Scientist: The target is an archaeal DUF559 domain-containing protein, and the site is a mostly helical surface with an adjoining loop. The binder is a 71-residue minibinder.

Target: MLTEKQEKTRAKKLFKKLYGKKAPHYKVLKKEHPVLFKAIMKHWNGYRAFLRSIKVEPPKPTPREKAFIEFSSRCAKRYYENGEWSTFEKEMKTLIDKICLDLGLTYIHNYKYPSMKGKGYYKFDFYFFLGSKELKARIECDGVFHRIGNTAERDKAIDDYLRSKGIETLRITIKDDPNKYAIKILAFLLKRIGDASEMATRRNRGFKKALRQKAS

Starting binder: MKEKEFKKVYKRFKKSLKKLQKILDEIDKKLDKAGGEEAAFDVWAEKSDELEKALKELKKILKKLMKLLEE

In silico complex, binder last:
Amino acid sequence: MLTEKQEKTRAKKLFKKLYGKKAPHYKVLKKEHPVLFKAIMKHWNGYRAFLRSIKVEPPKPTPREKAFIEFSSRCAKRYYENGEWSTFEKEMKTLIDKICLDLGLTYIHNYKYPSMKGKGYYKFDFYFFLGSKELKARIECDGVFHRIGNTAERDKAIDDYLRSKGIETLRITIKDDPNKYAIKILAFLLKRIGDASEMATRRNRGFKKALRQKAS
Amino acid sequence: MKEKEFKKVYKRFKKSLKKLQKILDEIDKKLDKAGGEEAAFDVWAEKSDELEKALKELKKILKKLMKLLEE
């Protein structure tokens, strides 16, 4: 049995032998070399991720793929510019509103947060508050078109950046079990309330220590 | 999951959270009126014991609630 590293090395060597630096469309690769295609999809997060790892330019998109990407980008831009709700966001809004009413939370839809690149803003689908205080919790509703413009690596980079700022993310996707949305949202928000209350506990203990020292 | 027990604990949690929110809101109002660091310190000194009690209660209930969600 080959290791993951050995399987990756074999896939890279075979791909370069067959195609060099002129990458085929993924359908051509799948048809001509299904075993190689399967290995690539097993070990990388998609064909484009594999091509990046070996520094090979991806094939130009077909006119149909280009049109679909542009259409999806226009739809996403329209929603952000007009403050519109996607269909999936609307479904989750109903559920989130009920939980927020129960817990005394509020949120801002399309909350603007400075991007890590320093130009423009991320728009958080739902950003939560407990009273006037930021809960530093966001929920992202990843709909049908999410992957067209956003890779898993990009999502992780954004989520990790925001975590470094103390902001935790729950991503809910349309692929998730629809019977588990409420439990996921509730568990996430309860955990963030707990984390916030623990920070408040630590601050209050520090203050009480200072108070006793001042009195003595 | 023990649904009946969860609902009972969740109701207790909501009450505990509302109590904590009222304490925090009262602190915020008093801090807005505070005219300096010494006045702000006095607000925290006044509320510190009440806040500690509310935070301990919430933490206890929340631990039980999270355990019930895992079952």

Colleague: The binder's first helix lies against target D102, L103 and the loop around L130, while its second follows the target from A187 to K214. All structures and binding effects here are computed, not measured. Each design is compared with the incumbent, the best so far.

Scientist: How would binding shift if the binder took on K14F and K59S?

Colleague: It would likely weaken greatly, so the start remains the incumbent. Binder K14, on helix one, forms a salt bridge with target D102, and K59, on helix two, with target E198. Neither replacement is charged, which may explain the loss, but the variant cannot be placed reliably and the two effects are inseparable.

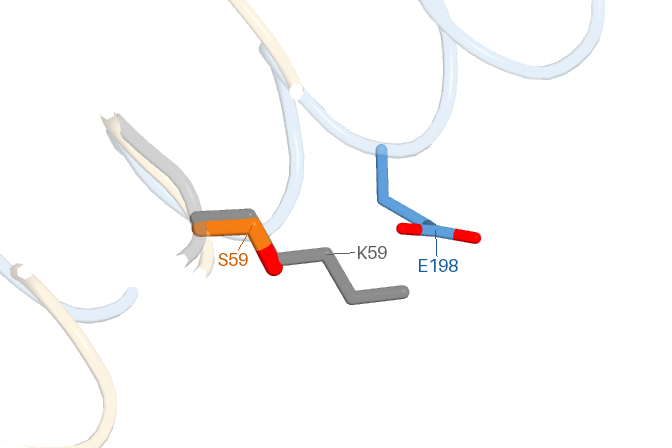
K59S near target E198, with the variant laid onto the incumbent's pose, the old side chain gray, the new one orange and the target's residues blue. The close-ups each come from a single predicted structure, whose polar contacts are dashed; the text counts only contacts that most of the models share.

Scientist: Do Q21M and W44R leave binding intact?

Colleague: No, predicted binding is badly impaired. Binder Q21 hydrogen-bonds to the backbone of target G104 and touches L130, while binder W44 rests against target F207. The variant has no dependable arrangement to show which substitution matters, and both are dropped.

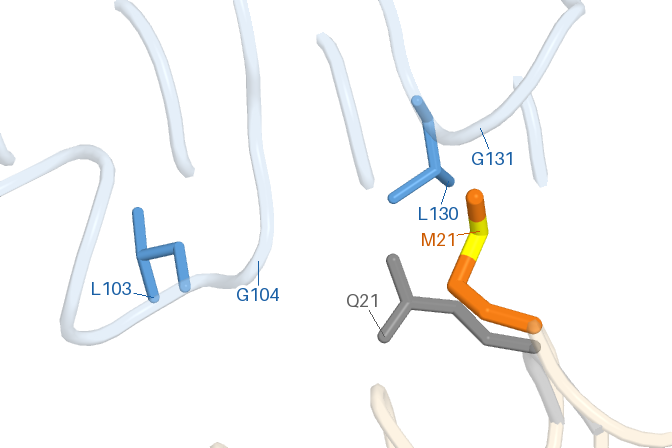
Q21M overlaid on the incumbent's pose, with target L103, G104, L130 and G131.

Scientist: What happens when the binder carries L58K and L69I?

Colleague: Binding probably deteriorates sharply. On helix two, L58 grazes target I193 and S197, and L69 meets target A187. A charge near nonpolar surface or a differently branched side chain could be responsible, but the new contacts are uncertain.

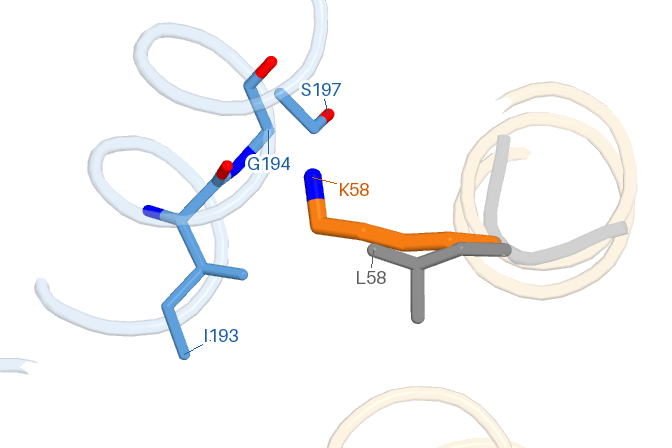
L58K overlaid on the incumbent's pose, with target I193, G194 and S197.

Scientist: Is the interaction likely to be reinforced by L55E?

Colleague: No, likely undermined. Binder L55 nestles against target S197, A200 and T201. Glutamate's placement is unresolved, though it would plausibly pay for shedding water there without a positive partner.

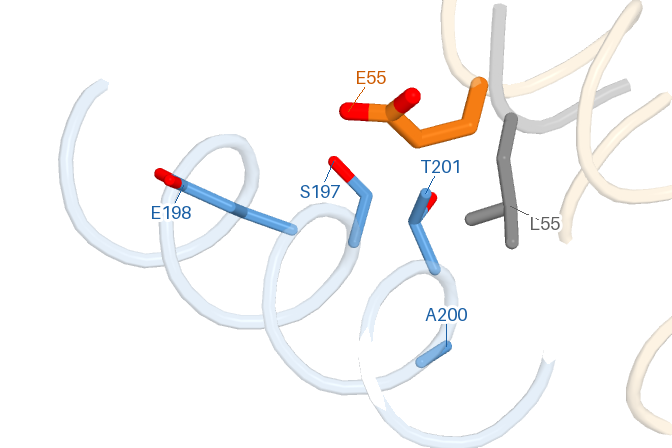
L55E with target S197, E198, A200 and T201.

Scientist: Is F41M a gain-of-affinity substitution?

Colleague: No, it reduces predicted affinity. Binder F41, early in helix two, contacts target F207, L211 and K214. No trustworthy complex emerges with methionine, suggesting that a flexible chain covers this patch less well than a ring.

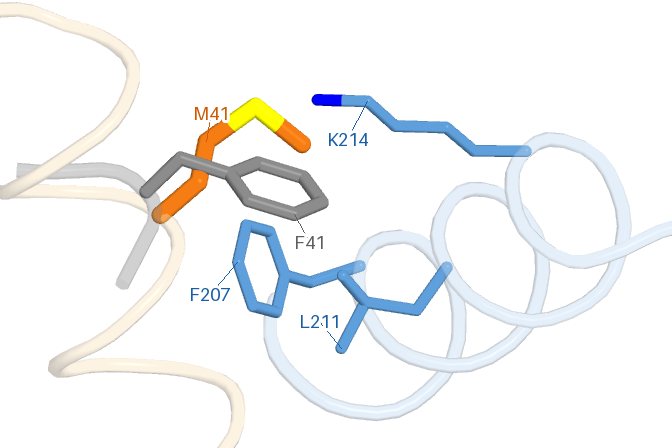
F41M with target F207, L211 and K214.

Scientist: Could you say whether L55I with L62I is favourable?

Colleague: It is predicted to be very unfavourable. Binder L55 covers the patch around target A200, and binder L62 leans on target L190. Isoleucine is similarly hydrophobic but branches nearer the backbone and suits helices less well. That might matter at either position, but the binding geometry is unsettled.

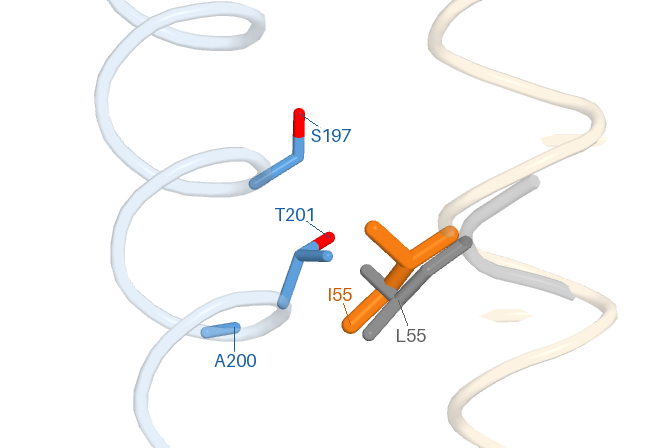
L55I overlaid on the incumbent's pose, with target S197, A200 and T201.

Scientist: How would binding shift with L62K?

Colleague: It would likely weaken greatly, leaving the start in place. Lysine puts a flexible, charged chain where leucine meets target L190. That mismatch is a possible cause, though the variant finds no convincing fit.

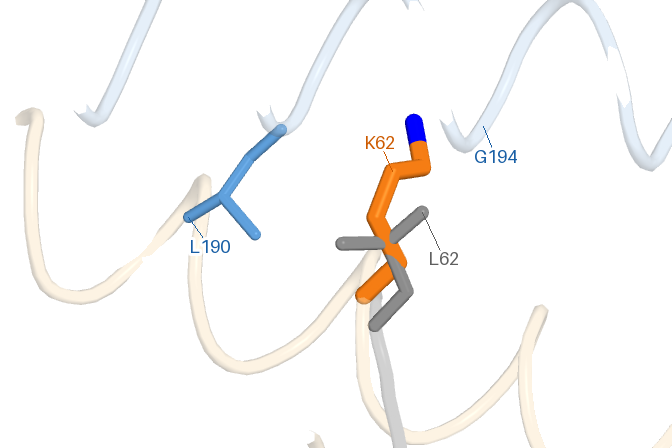
L62K with target L190 and G194.

Scientist: Does Q21V leave binding intact?

Colleague: Yes, and predicted binding improves, making this the incumbent. Valine keeps the contact with target L130 but gives up the hydrogen bond to G104, and binder Y10 loses touch with target L186. A nonpolar neighbour for L130 may be worth more than that hydrogen bond.

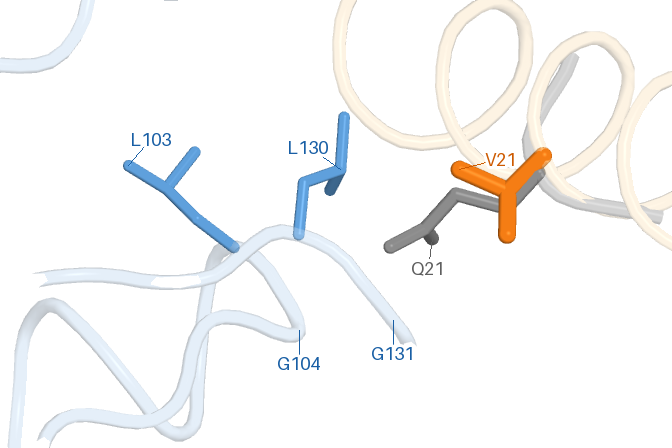
Q21V with target L103, G104, L130 and G131.

Scientist: What happens when that incumbent carries L62H?

Colleague: Binding probably improves, and H62 is carried forward with V21. Where leucine simply rests on target L190, histidine hydrogen-bonds to its backbone and lies against G194. Binder Y10 regains target L186, and binder M66 reaches target K191. Glycine's lack of a side chain may leave room for a flat ring bearing a hydrogen-bond donor.

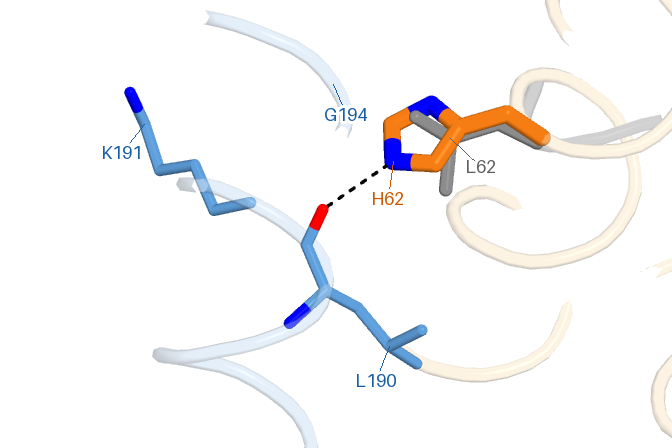
L62H with target L190, K191 and G194, the old binder laid onto the new pose.

Scientist: Is the interaction likely to be reinforced by L69R?

Colleague: No, likely undermined. In the incumbent, L69, near the binder's end, touches target I183 and A187. Arginine instead hydrogen-bonds to target S197 and T201 and contacts A200, with the binder docked differently. Those new bonds apparently do not repay leaving the earlier arrangement.

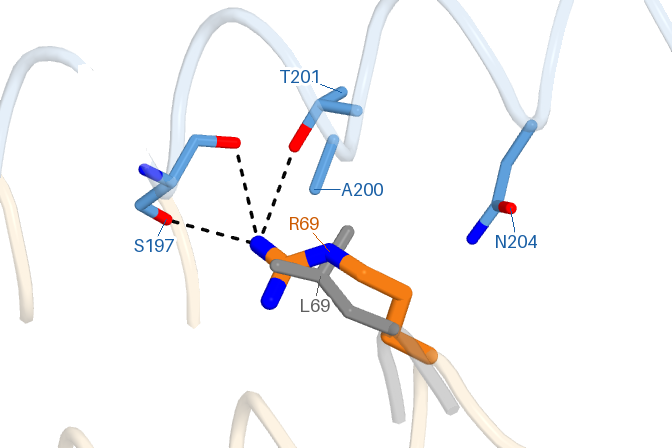
L69R with target S197, A200, T201 and N204, the old binder laid onto the new pose.

Scientist: Is S48W a gain-of-affinity substitution?

Colleague: No, expected affinity falls steeply. Binder S48, in helix two, hydrogen-bonds to target N204 through both backbone and side chain, and touches F207. Tryptophan keeps the backbone bond and spreads over target N204, F207 and K208. Binder E52 gains a hydrogen bond to N204, but both it and binder D49 lose their salt bridges to K208. The bulk seems to disrupt that charge pairing.

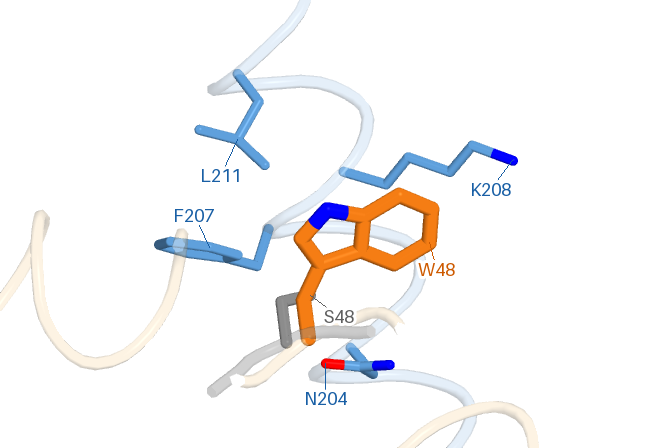
S48W with target N204, F207, K208 and L211.

Scientist: Could you say whether H62N with L69F is favourable?

Colleague: It is modelled as very unfavourable. Asparagine may not reproduce histidine's fit at target L190 and G194, and phenylalanine may crowd target I183 and A187, where leucine sits. With both changed and the docking uncertain, neither can be singled out.

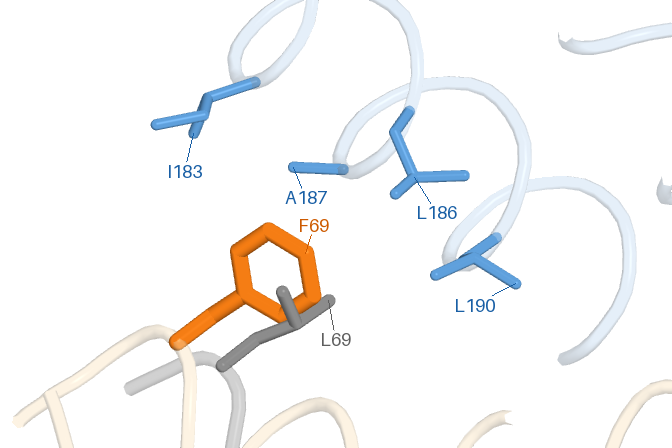
L69F with target I183, L186, A187 and L190.

Scientist: How would binding shift with F6N?

Colleague: It would likely weaken greatly. Binder F6, early in helix one, only brushes target L186, and the variant has no reliable placement, so contacts explain little. Asparagine might destabilize the binder's own helix or core.

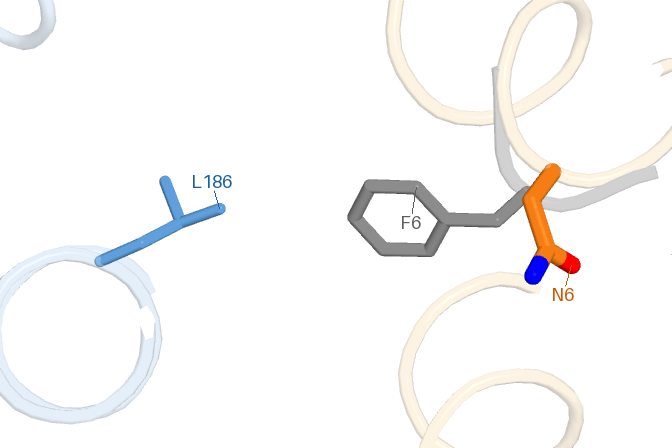
F6N overlaid on the incumbent's pose, with target L186.

Scientist: Does D28E leave binding intact?

Colleague: No, it severely impairs predicted binding. The incumbent's D28, on helix one, hydrogen-bonds to target S132 and forms a salt bridge with K133. Glutamate retains only the bridge, the binder shifts, and its Y10 loses packing against target D102. The extra length may push the helix out of position.

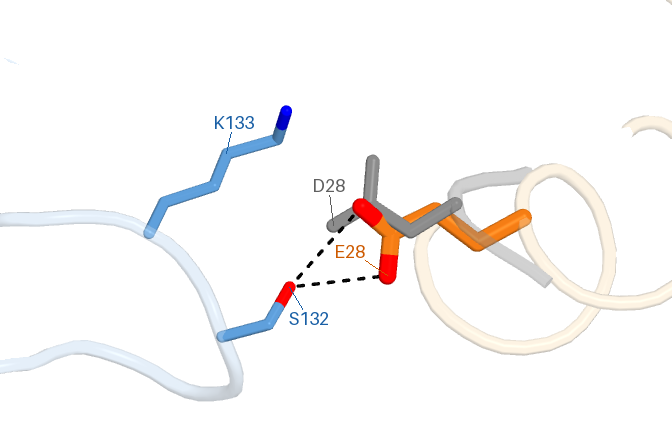
D28E with target S132 and K133.

Scientist: What happens when the binder carries V21M and W44R?

Colleague: Binding probably improves, and this becomes the incumbent. Methionine, like valine, touches target L130. Tryptophan contacts target R203 and F207, whereas arginine keeps only F207. Binder L17 also loses target L130, and the side chains of binder D28 and S48 lose their hydrogen bonds to target S132 and N204, respectively. These contacts do not explain the gain, and neither substitution can take sole credit.

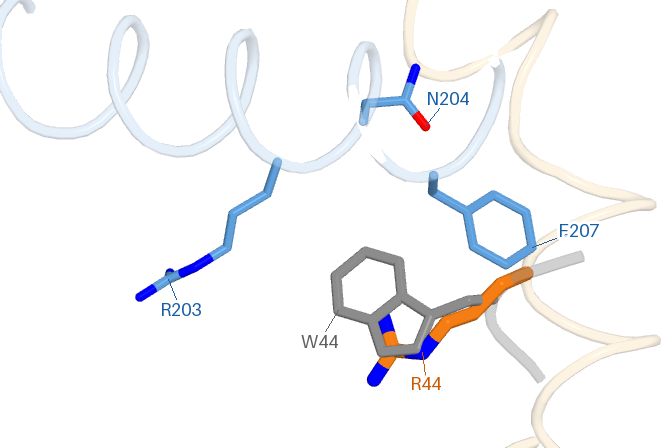
W44R with target R203, N204 and F207.

Scientist: Which design is best overall?

Colleague: This one, with Q21M, W44R and L62H relative to the start, which it is predicted to far outperform. It differs from the poorly performing Q21M and W44R design only by H62, so that pair's effect appears to depend on its background.

Final binder: MKEKEFKKVYKRFKKSLKKLMKILDEIDKKLDKAGGEEAAFDVRAEKSDELEKALKELKKIHKKLMKLLEE

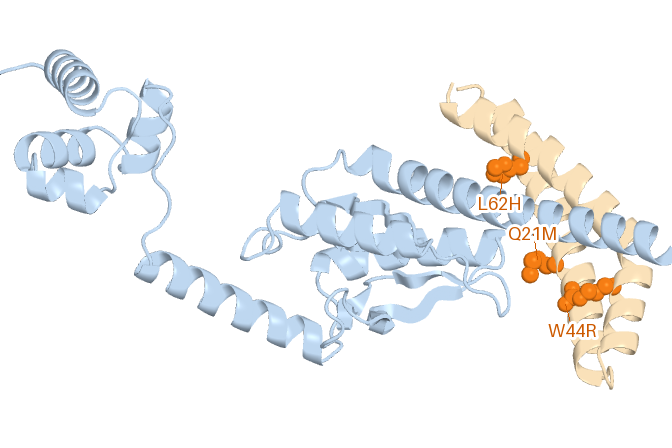
The whole final complex, with the target pale blue, the binder pale orange and the side chains changed by Q21M, W44R and L62H as orange spheres.

Scientist: What does this target want from a binder?

Colleague: The predictions favour an extended hydrophobic face: an aromatic F41 against target F207 and L211, L55 against target A200, and L69 against target I183 and A187. On helix one, they favour retaining F6, alongside Y10 and F13, which cover target L103. Binder position 21 suits a nonpolar side chain beside target L130, and position 62 suits histidine, bonded to the backbone of target L190. Binder M21 with R44 is favoured only with that histidine present.

The favoured designs also keep their charge pairs: binder K14 and K59 with target D102 and E198, a short D28 with target K133, and binder D49 and E52 with target K208. The predictions argue against glutamate at binder positions 28 or 55, lysine at 62, arginine at 69, giving up the rings at 6 or 41, and bulk at 48.